# Side-chain replacements in a minibinder against BioD

The target is ATP-dependent dethiobiotin synthetase BioD from Rhodopseudomonas palustris.

Target sequence: MTPRIVVTGTDTDIGKTVFSAGLAGFLQASYWKPVQAGLDGGTDSSRVAALSGLPPQRILPERFRLNTPASPHLAAQIDGVRIELDALDVPQIAGSLVIEGAGGLMVPLNSDTLYIDVFARWNLPVVLCARTALGTINHALLSVEALRRRGIPICGIAFIGDDHRDSEDIICAIGQVRRLGRLPRLDPLDRHTLQAAFKTSFNREDFTS

Starting binder sequence: VPDLWLDFFSARERERLREALGPDFTADDVYFAFFGEPPDDADDPDDEYEYTDEGERLLRRLR

In silico complex, binder last:
Amino acid sequence: MTPRIVVTGTDTDIGKTVFSAGLAGFLQASYWKPVQAGLDGGTDSSRVAALSGLPPQRILPERFRLNTPASPHLAAQIDGVRIELDALDVPQIAGSLVIEGAGGLMVPLNSDTLYIDVFARWNLPVVLCARTALGTINHALLSVEALRRRGIPICGIAFIGDDHRDSEDIICAIGQVRRLGRLPRLDPLDRHTLQAAFKTSFNREDFTS
Amino acid sequence: VPDLWLDFFSARERERLREALGPDFTADDVYFAFFGEPPDDADDPDDEYEYTDEGERLLRRLR
């Protein structure tokens, strides 16, 4: 039982990093953010280090650490590098692994490659994170369609935010995708409240199949 | 026994690590190069998860 899971989202800034931290702790996995765009004010890896309860050595190094908080292709251009598709191949490490993407699915890495192309190459199960806010139905269903069009396995949808069970249910029914659970707003947000929320809101078995 | 901070890197990356750290480098040496401290314990997560200047240069060299 050593799941390897990609965490992506319907958009940027929807709570993927907090979800990834909780999931990595929940599975006792390693965490990898291959491409970090923006370094000032902390990184997603540093946030996972603070929230997951994982030993520091399970937080793996980024492949690209880009200075500008912009779409990866632009951040890479500014830094004078090109992110090639095969530069992001999944490392052959033992144990479970949670890989966090950047932004949503249709995120350019360079002029020829979207991050969804990398997900297709990896062919690993994807957890799609979606907010419970207004407009989520459209974005979630478009994201499911994009993943399926490319043959990418979908582990399920994880919802982030306040309870909107009717929207969550219709997305999963129409999309024919598993509802993994909902990560509620946590106050305070720390490793203890996040760990407790995962135990309450998610089933470990849903991530191992 | 393989360690995450050796197995994570490709064969080419491990060759560049050997050039930078010496022929007998360990997983702990790699971690120390990036963070400037050993990975001996689960440190307080509010602690410093920041690459050293040497670690940033090493990352670029591995590319």

All structures and outcomes here are computed predictions, with nothing measured at the bench.

## Candidate 1: R16K, D40P

R16K with D40P gives a poorer predicted binder than the starting sequence. Loop residue 40, previously unengaged, now rests against target P56 and makes a backbone hydrogen bond to target Q57. Position 16, in helix 1, stays off the interface. The added contacts do not explain the decline, and the start remains the parent sequence.

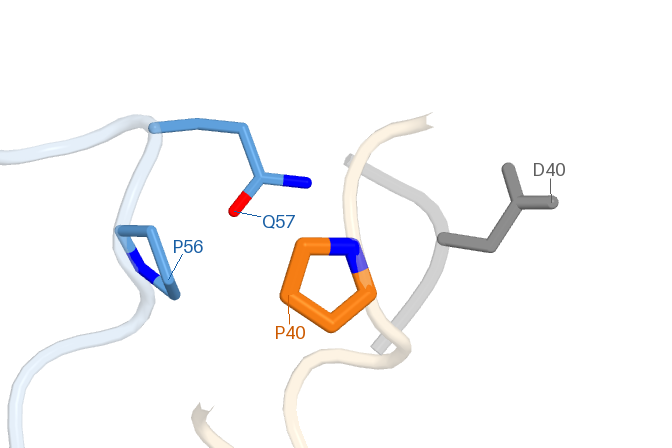
D40P beside target P56 and Q57, with the old side chain gray, the new one orange and target residues blue. Here and below, any dashes link polar atoms that lie close in one sampled model; the text follows the consensus of the predictions, so the two can differ.

## Candidate 2: D3N, F32A, D47A

Together, D3N, F32A and D47A slightly outperform the parent sequence in silico. Loop positions 3 and 47 and helix 2 position 32 lack stable target contacts before and after. Elsewhere, binder W5 gains target L60 while binder F9 loses target P61. The benefit may be indirect, and all three replacements are carried forward.

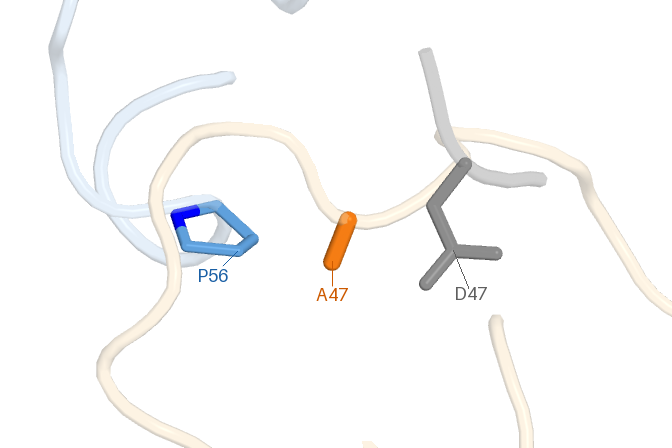
D47A shown with target P56.

## Candidate 3: F35M, D40P

Pairing F35M with D40P is predicted to boost binding. The proline again meets target P56, while position 35 in helix 2 remains unengaged. Binder V1 and N3 pick up target P55 and Q57, respectively, and binder W5 adds a hydrogen bond to the target I59 backbone, although some packing elsewhere lapses. Proline may stiffen the loop, but candidate 1 shows that it does not guarantee a gain. Both replacements join the parent sequence.

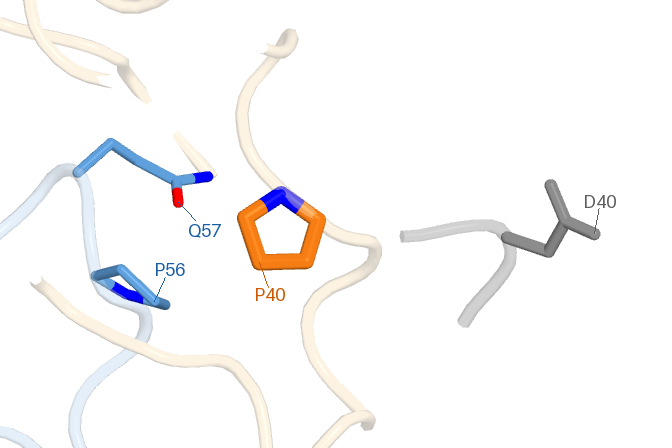
D40P near target P56 and Q57, with the old binder overlaid on the new pose.

## Candidate 4: P2E, E13Q, E56W, R63F

The combination of P2E, E13Q, E56W and R63F is far inferior by the score. Binder E13 in helix 1 and E56 in helix 3 form salt bridges with target R63 and R65, respectively, and the neutral replacements remove both. The binder's last residue shifts from target F64 to target R63. Losing these charge pairs plausibly outweighs a new bridge from binder E2 to target R58, and the set is dropped.

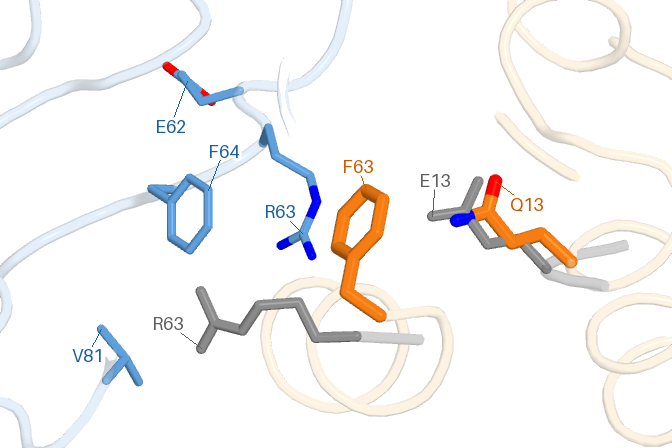
Binder R63F and E13Q with target E62, R63, F64 and V81.

## Candidate 5: F8D, E37D, P40D, Y49W

With F8D, E37D, P40D and Y49W, the design underperforms severely in silico. No reliable complex is predicted. In the parent sequence, which stands, loop residue F8 lies against target W32, L60, P61, R63 and P91, a largely nonpolar patch that should suit aspartate poorly. Tryptophan also lacks the hydroxyl of binder Y49, which hydrogen-bonds to the target I59 backbone. Either change could contribute.

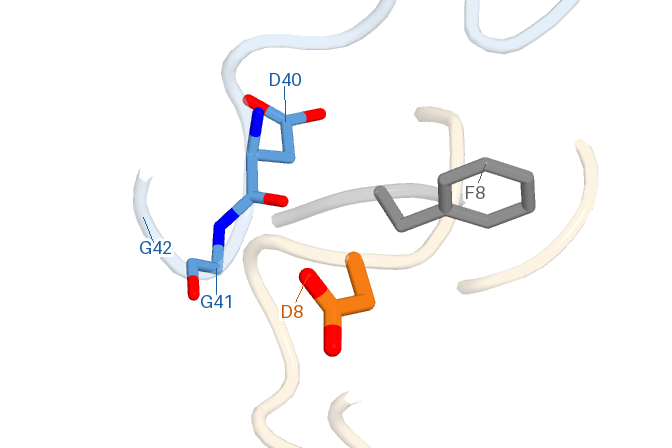
F8D with target D40, G41 and G42, the old binder superposed on the new pose.

## Candidate 6: N3D, D53A

N3D plus D53A is predicted to diminish binding. Binder N3 leans on target Q57, a contact that aspartate fails to hold, and binder W5 loses its hydrogen bond to target I59. Position 53 in helix 3 is off the interface in either form. A loosened N-terminal loop is one possible cause, and neither replacement is kept.

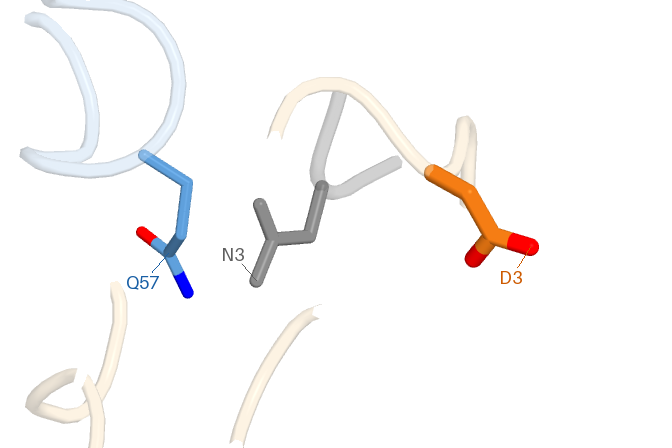
N3D next to target Q57.

## Candidate 7: R16K, E37R, D41P, P45T

A slightly better predicted binder results from R16K, E37R, D41P and P45T. Of these positions, only loop residue 45 engages the target. Proline there offers a backbone hydrogen bond to target R191, whereas threonine both bonds to R191 and nestles against target G53 and L54. Neighboring binder D46 gains a salt bridge to the same arginine. These contacts may help, though no replacement is isolated, and all four enter the parent sequence.

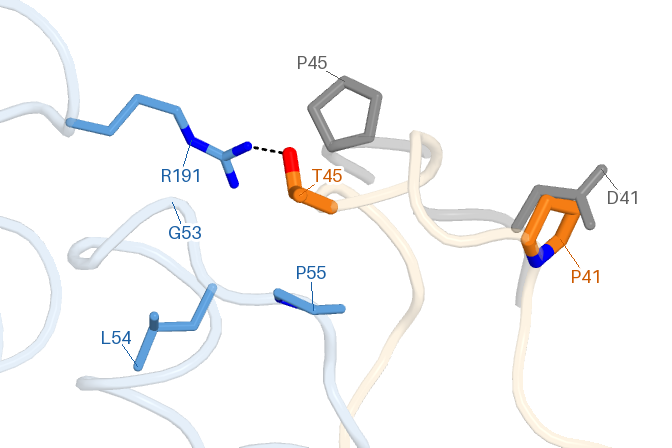
P45T and D41P with target G53, L54, P55 and R191.

## Candidate 8: F8D, D44S, T45P, A47D

F8D, D44S, T45P and A47D make a much poorer predicted binder, which is discarded. Its placement on the target is uncertain. The set removes both the aromatic ring at binder position 8 and the threonine beside target G53 and L54, while positions 44 and 47 only graze target P56 beforehand. F8D, shared with candidate 5, is the leading suspect.

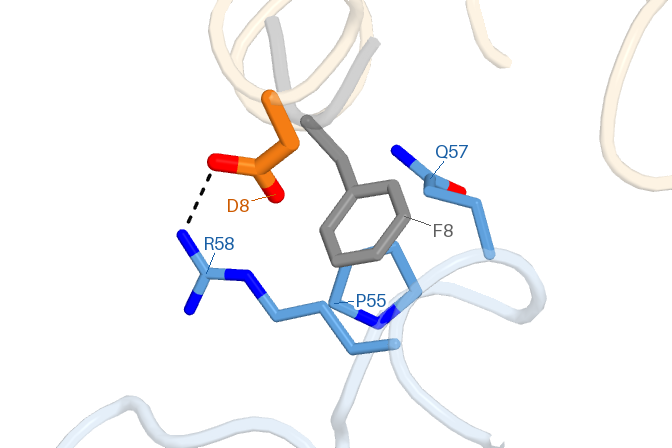
F8D with target P55, Q57 and R58, the old binder overlaid on the new pose.

## Candidate 9: V1D, Y31L

V1D and Y31L are predicted to diminish binding sharply, so the parent sequence stays. No dependable binding geometry emerges. Before replacement, binder V1 touches target P55, Q57 and R58, and binder Y31 in helix 2 covers target P56 and Q57. Adding a charge and removing a ring may undermine packing along this one short target helix.

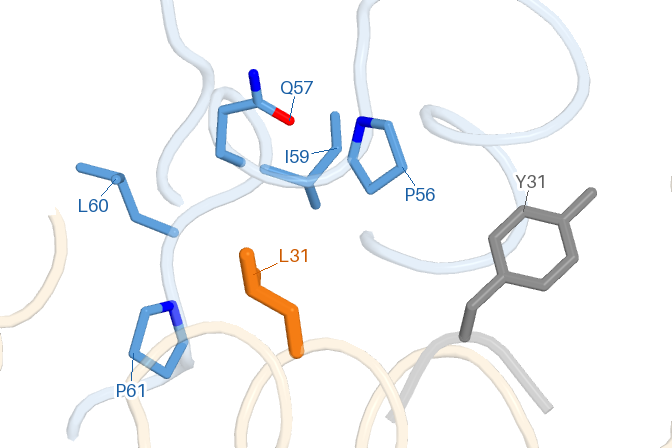
Y31L with target P56, Q57 and I59 to P61, the old binder superposed on the new pose.

## Candidate 10: P40D, R63S

The P40D and R63S pair underperforms in silico. Aspartate only brushes target P56, where proline makes steady contact, and serine gives up the binder's C-terminal contact with target F64, probably for lack of reach. Binder V1 and N3 also shed contacts. The reduced packing may account for the result, and the pair is not retained.

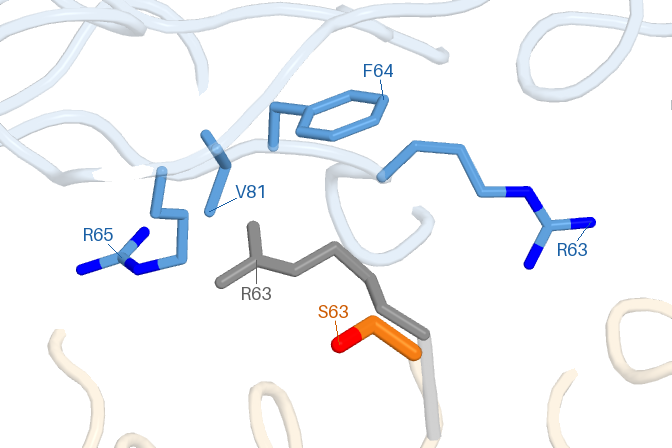
Binder R63S with target R63, F64, R65 and V81.

## Candidate 11: W5F, Y51H, L59W

Introducing W5F, Y51H and L59W leaves the design greatly inferior by the score. The binder cannot be placed with confidence. In the retained parent sequence, W5 hydrogen-bonds to the target backbone at Q57 and I59, which a phenylalanine side chain cannot do. Histidine may fall short of binder Y51's bonds to target E62, and tryptophan may crowd the spot where binder L59 meets target R65.

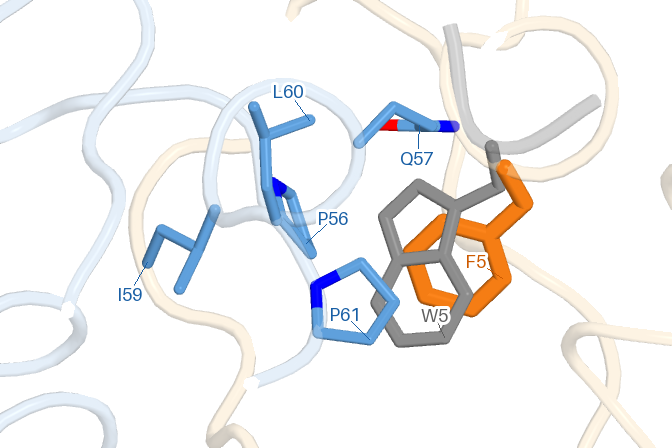
W5F among target P56, Q57, I59, L60 and P61.

## Candidate 12: F8D, A47D, Y49W, R63S

This candidate, carrying F8D, A47D, Y49W and R63S, is a far poorer predicted binder and is set aside. With no trustworthy complex, only the old contacts offer clues. Binder Y49 fits against target S45, S46, A49, P56 and I59, where a larger ring may not be accommodated. The side chains that meet target W32 and F64 change too, so blame cannot be apportioned.

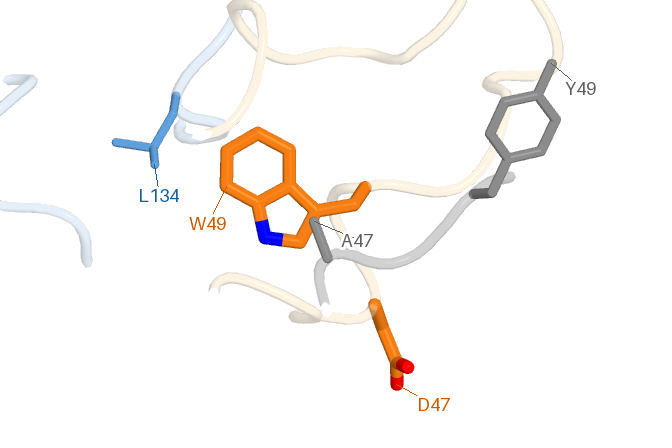
Y49W and A47D with target L134, the old binder overlaid on the new pose.

## Candidate 13: P40L, D46W, L59D

P40L, D46W and L59D underperform by a wide margin in silico. The bound arrangement is unresolved. Tryptophan cannot reproduce binder D46's salt bridge to target R191, and leucine replaces the rigid ring beside target P56. At binder position 59, aspartate could in principle pair with target R65, but it sacrifices nonpolar surface and is a weaker helix former. None is adopted.

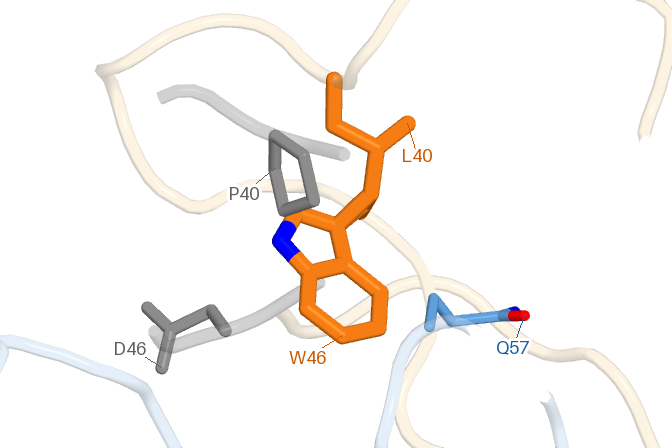
D46W and P40L with target Q57, the old binder superposed on the new pose.

## Candidate 14: L4M, W5M, F8M

The methionine replacements L4M, W5M and F8M are predicted to diminish binding greatly. No convincing complex forms. In the unchanged parent sequence, L4 touches target I93, while W5 and F8 both lie against target L60 and P61. Since methionine is also nonpolar, this loop appears to need more than hydrophobicity, perhaps ring shape or tryptophan's hydrogen bonding.

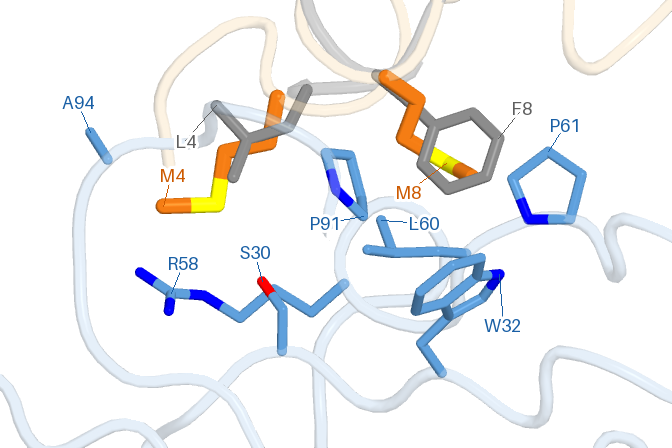
F8M and L4M with target S30, W32, R58, L60, P61, P91 and A94.

## Candidate 15: F8Y, D46Y

F8Y with D46Y is about level with the parent sequence by the score. Binder Y8 preserves the phenylalanine's packing and adds hydrogen bonds to target W32, R63 and the P61 backbone. Binder Y46 rests on target R191, replacing a salt bridge. Gains and losses may cancel, or both changes may be neutral. Neither is carried forward.

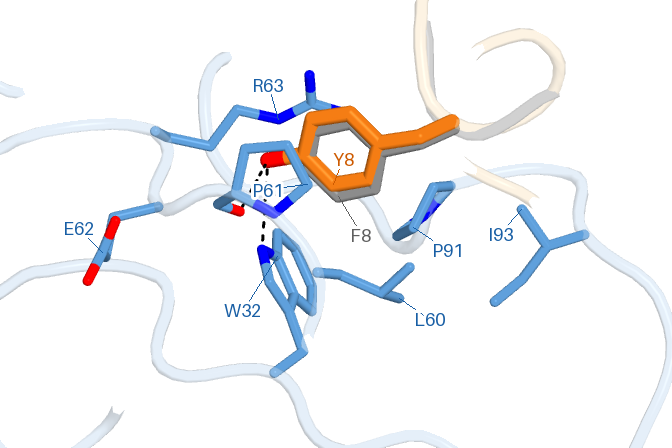
F8Y among target W32, L60, P61, E62, R63, P91 and I93.

## Candidate 16: Y31H, Y49Q

Replacing two tyrosines through Y31H and Y49Q yields a much poorer predicted binder. Binder H31 lets go of target P56 and Q57. Binder Q49 merely skims the surface that tyrosine covers and loses the hydrogen bond to the target I59 backbone. Smaller polar side chains seem unable to fill these sites, and the parent sequence is kept.

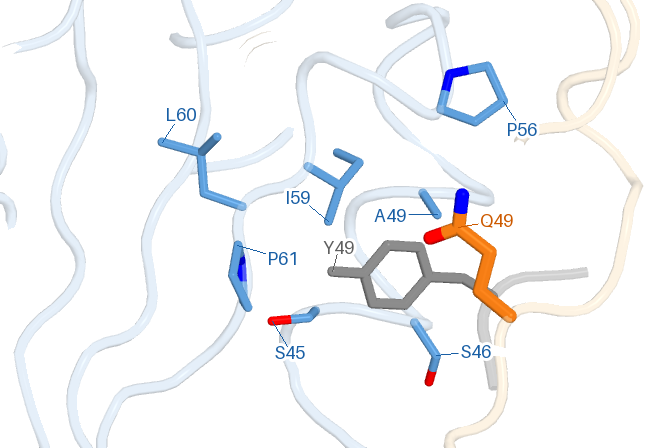
Y49Q with target S45, S46, A49, P56 and I59 to P61.

## Candidate 17: P40D, P41D, T45P, E56Q

In silico, P40D, P41D, T45P and E56Q together perform much like the parent sequence, which stays in place. Binder position 40 loses target P56, but P45 still engages target R191 through packing and a backbone hydrogen bond. Binder Q56 holds target R65 with a hydrogen bond instead of a salt bridge. In this combination, the prolines at 40 and 41 and the charge at 56 appear dispensable.

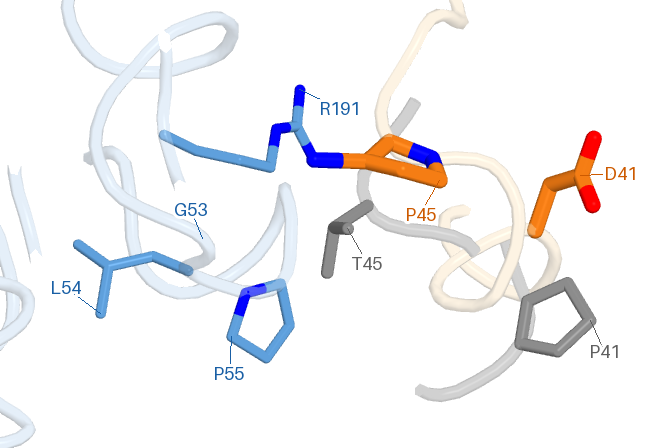
T45P and P41D with target G53, L54, P55 and R191.

## The resulting design

Candidate 7 is the best overall, carrying D3N, R16K, F32A, F35M, E37R, D40P, D41P, P45T and D47A. It is a far better predicted binder than the start, with a confidently modelled interface.

Final binder sequence: VPNLWLDFFSAREREKLREALGPDFTADDVYAAFMGRPPPPADDTDAEYEYTDEGERLLRRLR

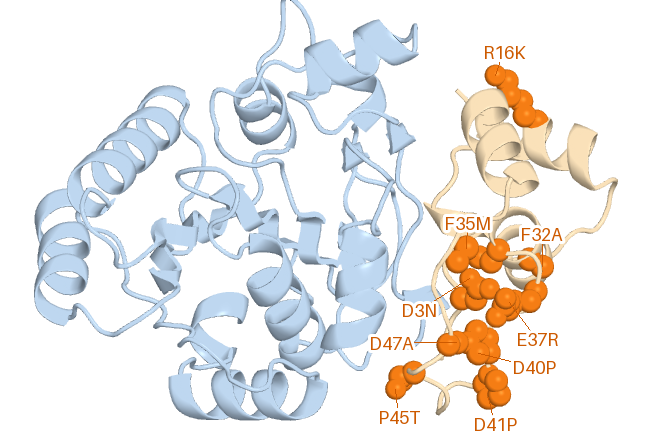
The final complex, with the target pale blue, the binder pale orange and side chains that differ from the start as orange spheres.

## What the predictions favor against BioD

The predictions favor aromatic side chains along the target stretch from P56 to R65. Binder W5, Y49 and Y51 combine packing with hydrogen bonds to the target backbone, and binder Y31 covers target P56 and Q57. Binder position 8 suits phenylalanine, or apparently tyrosine, against the nonpolar patch around target W32.

Around this core, target R63, R191 and R65 pair with binder E13, D46 and E56, respectively, though neutral residues that preserve contact appear tolerable at 46 and 56. Packing from binder V1, N3, L59 and R63 is worth retaining. Binder P40 and T45 accompany improvements without appearing essential.

Replacements always come in groups here, so these single-position preferences are inferences. The predictions disfavor sets that put aspartate at binder position 1, 8 or 59, exchange the core rings for flexible or smaller side chains, enlarge Y49, or remove the salt bridges to target R63 and R65 together. Every predicted gain leaves the aromatic core intact and adjusts the residues around it.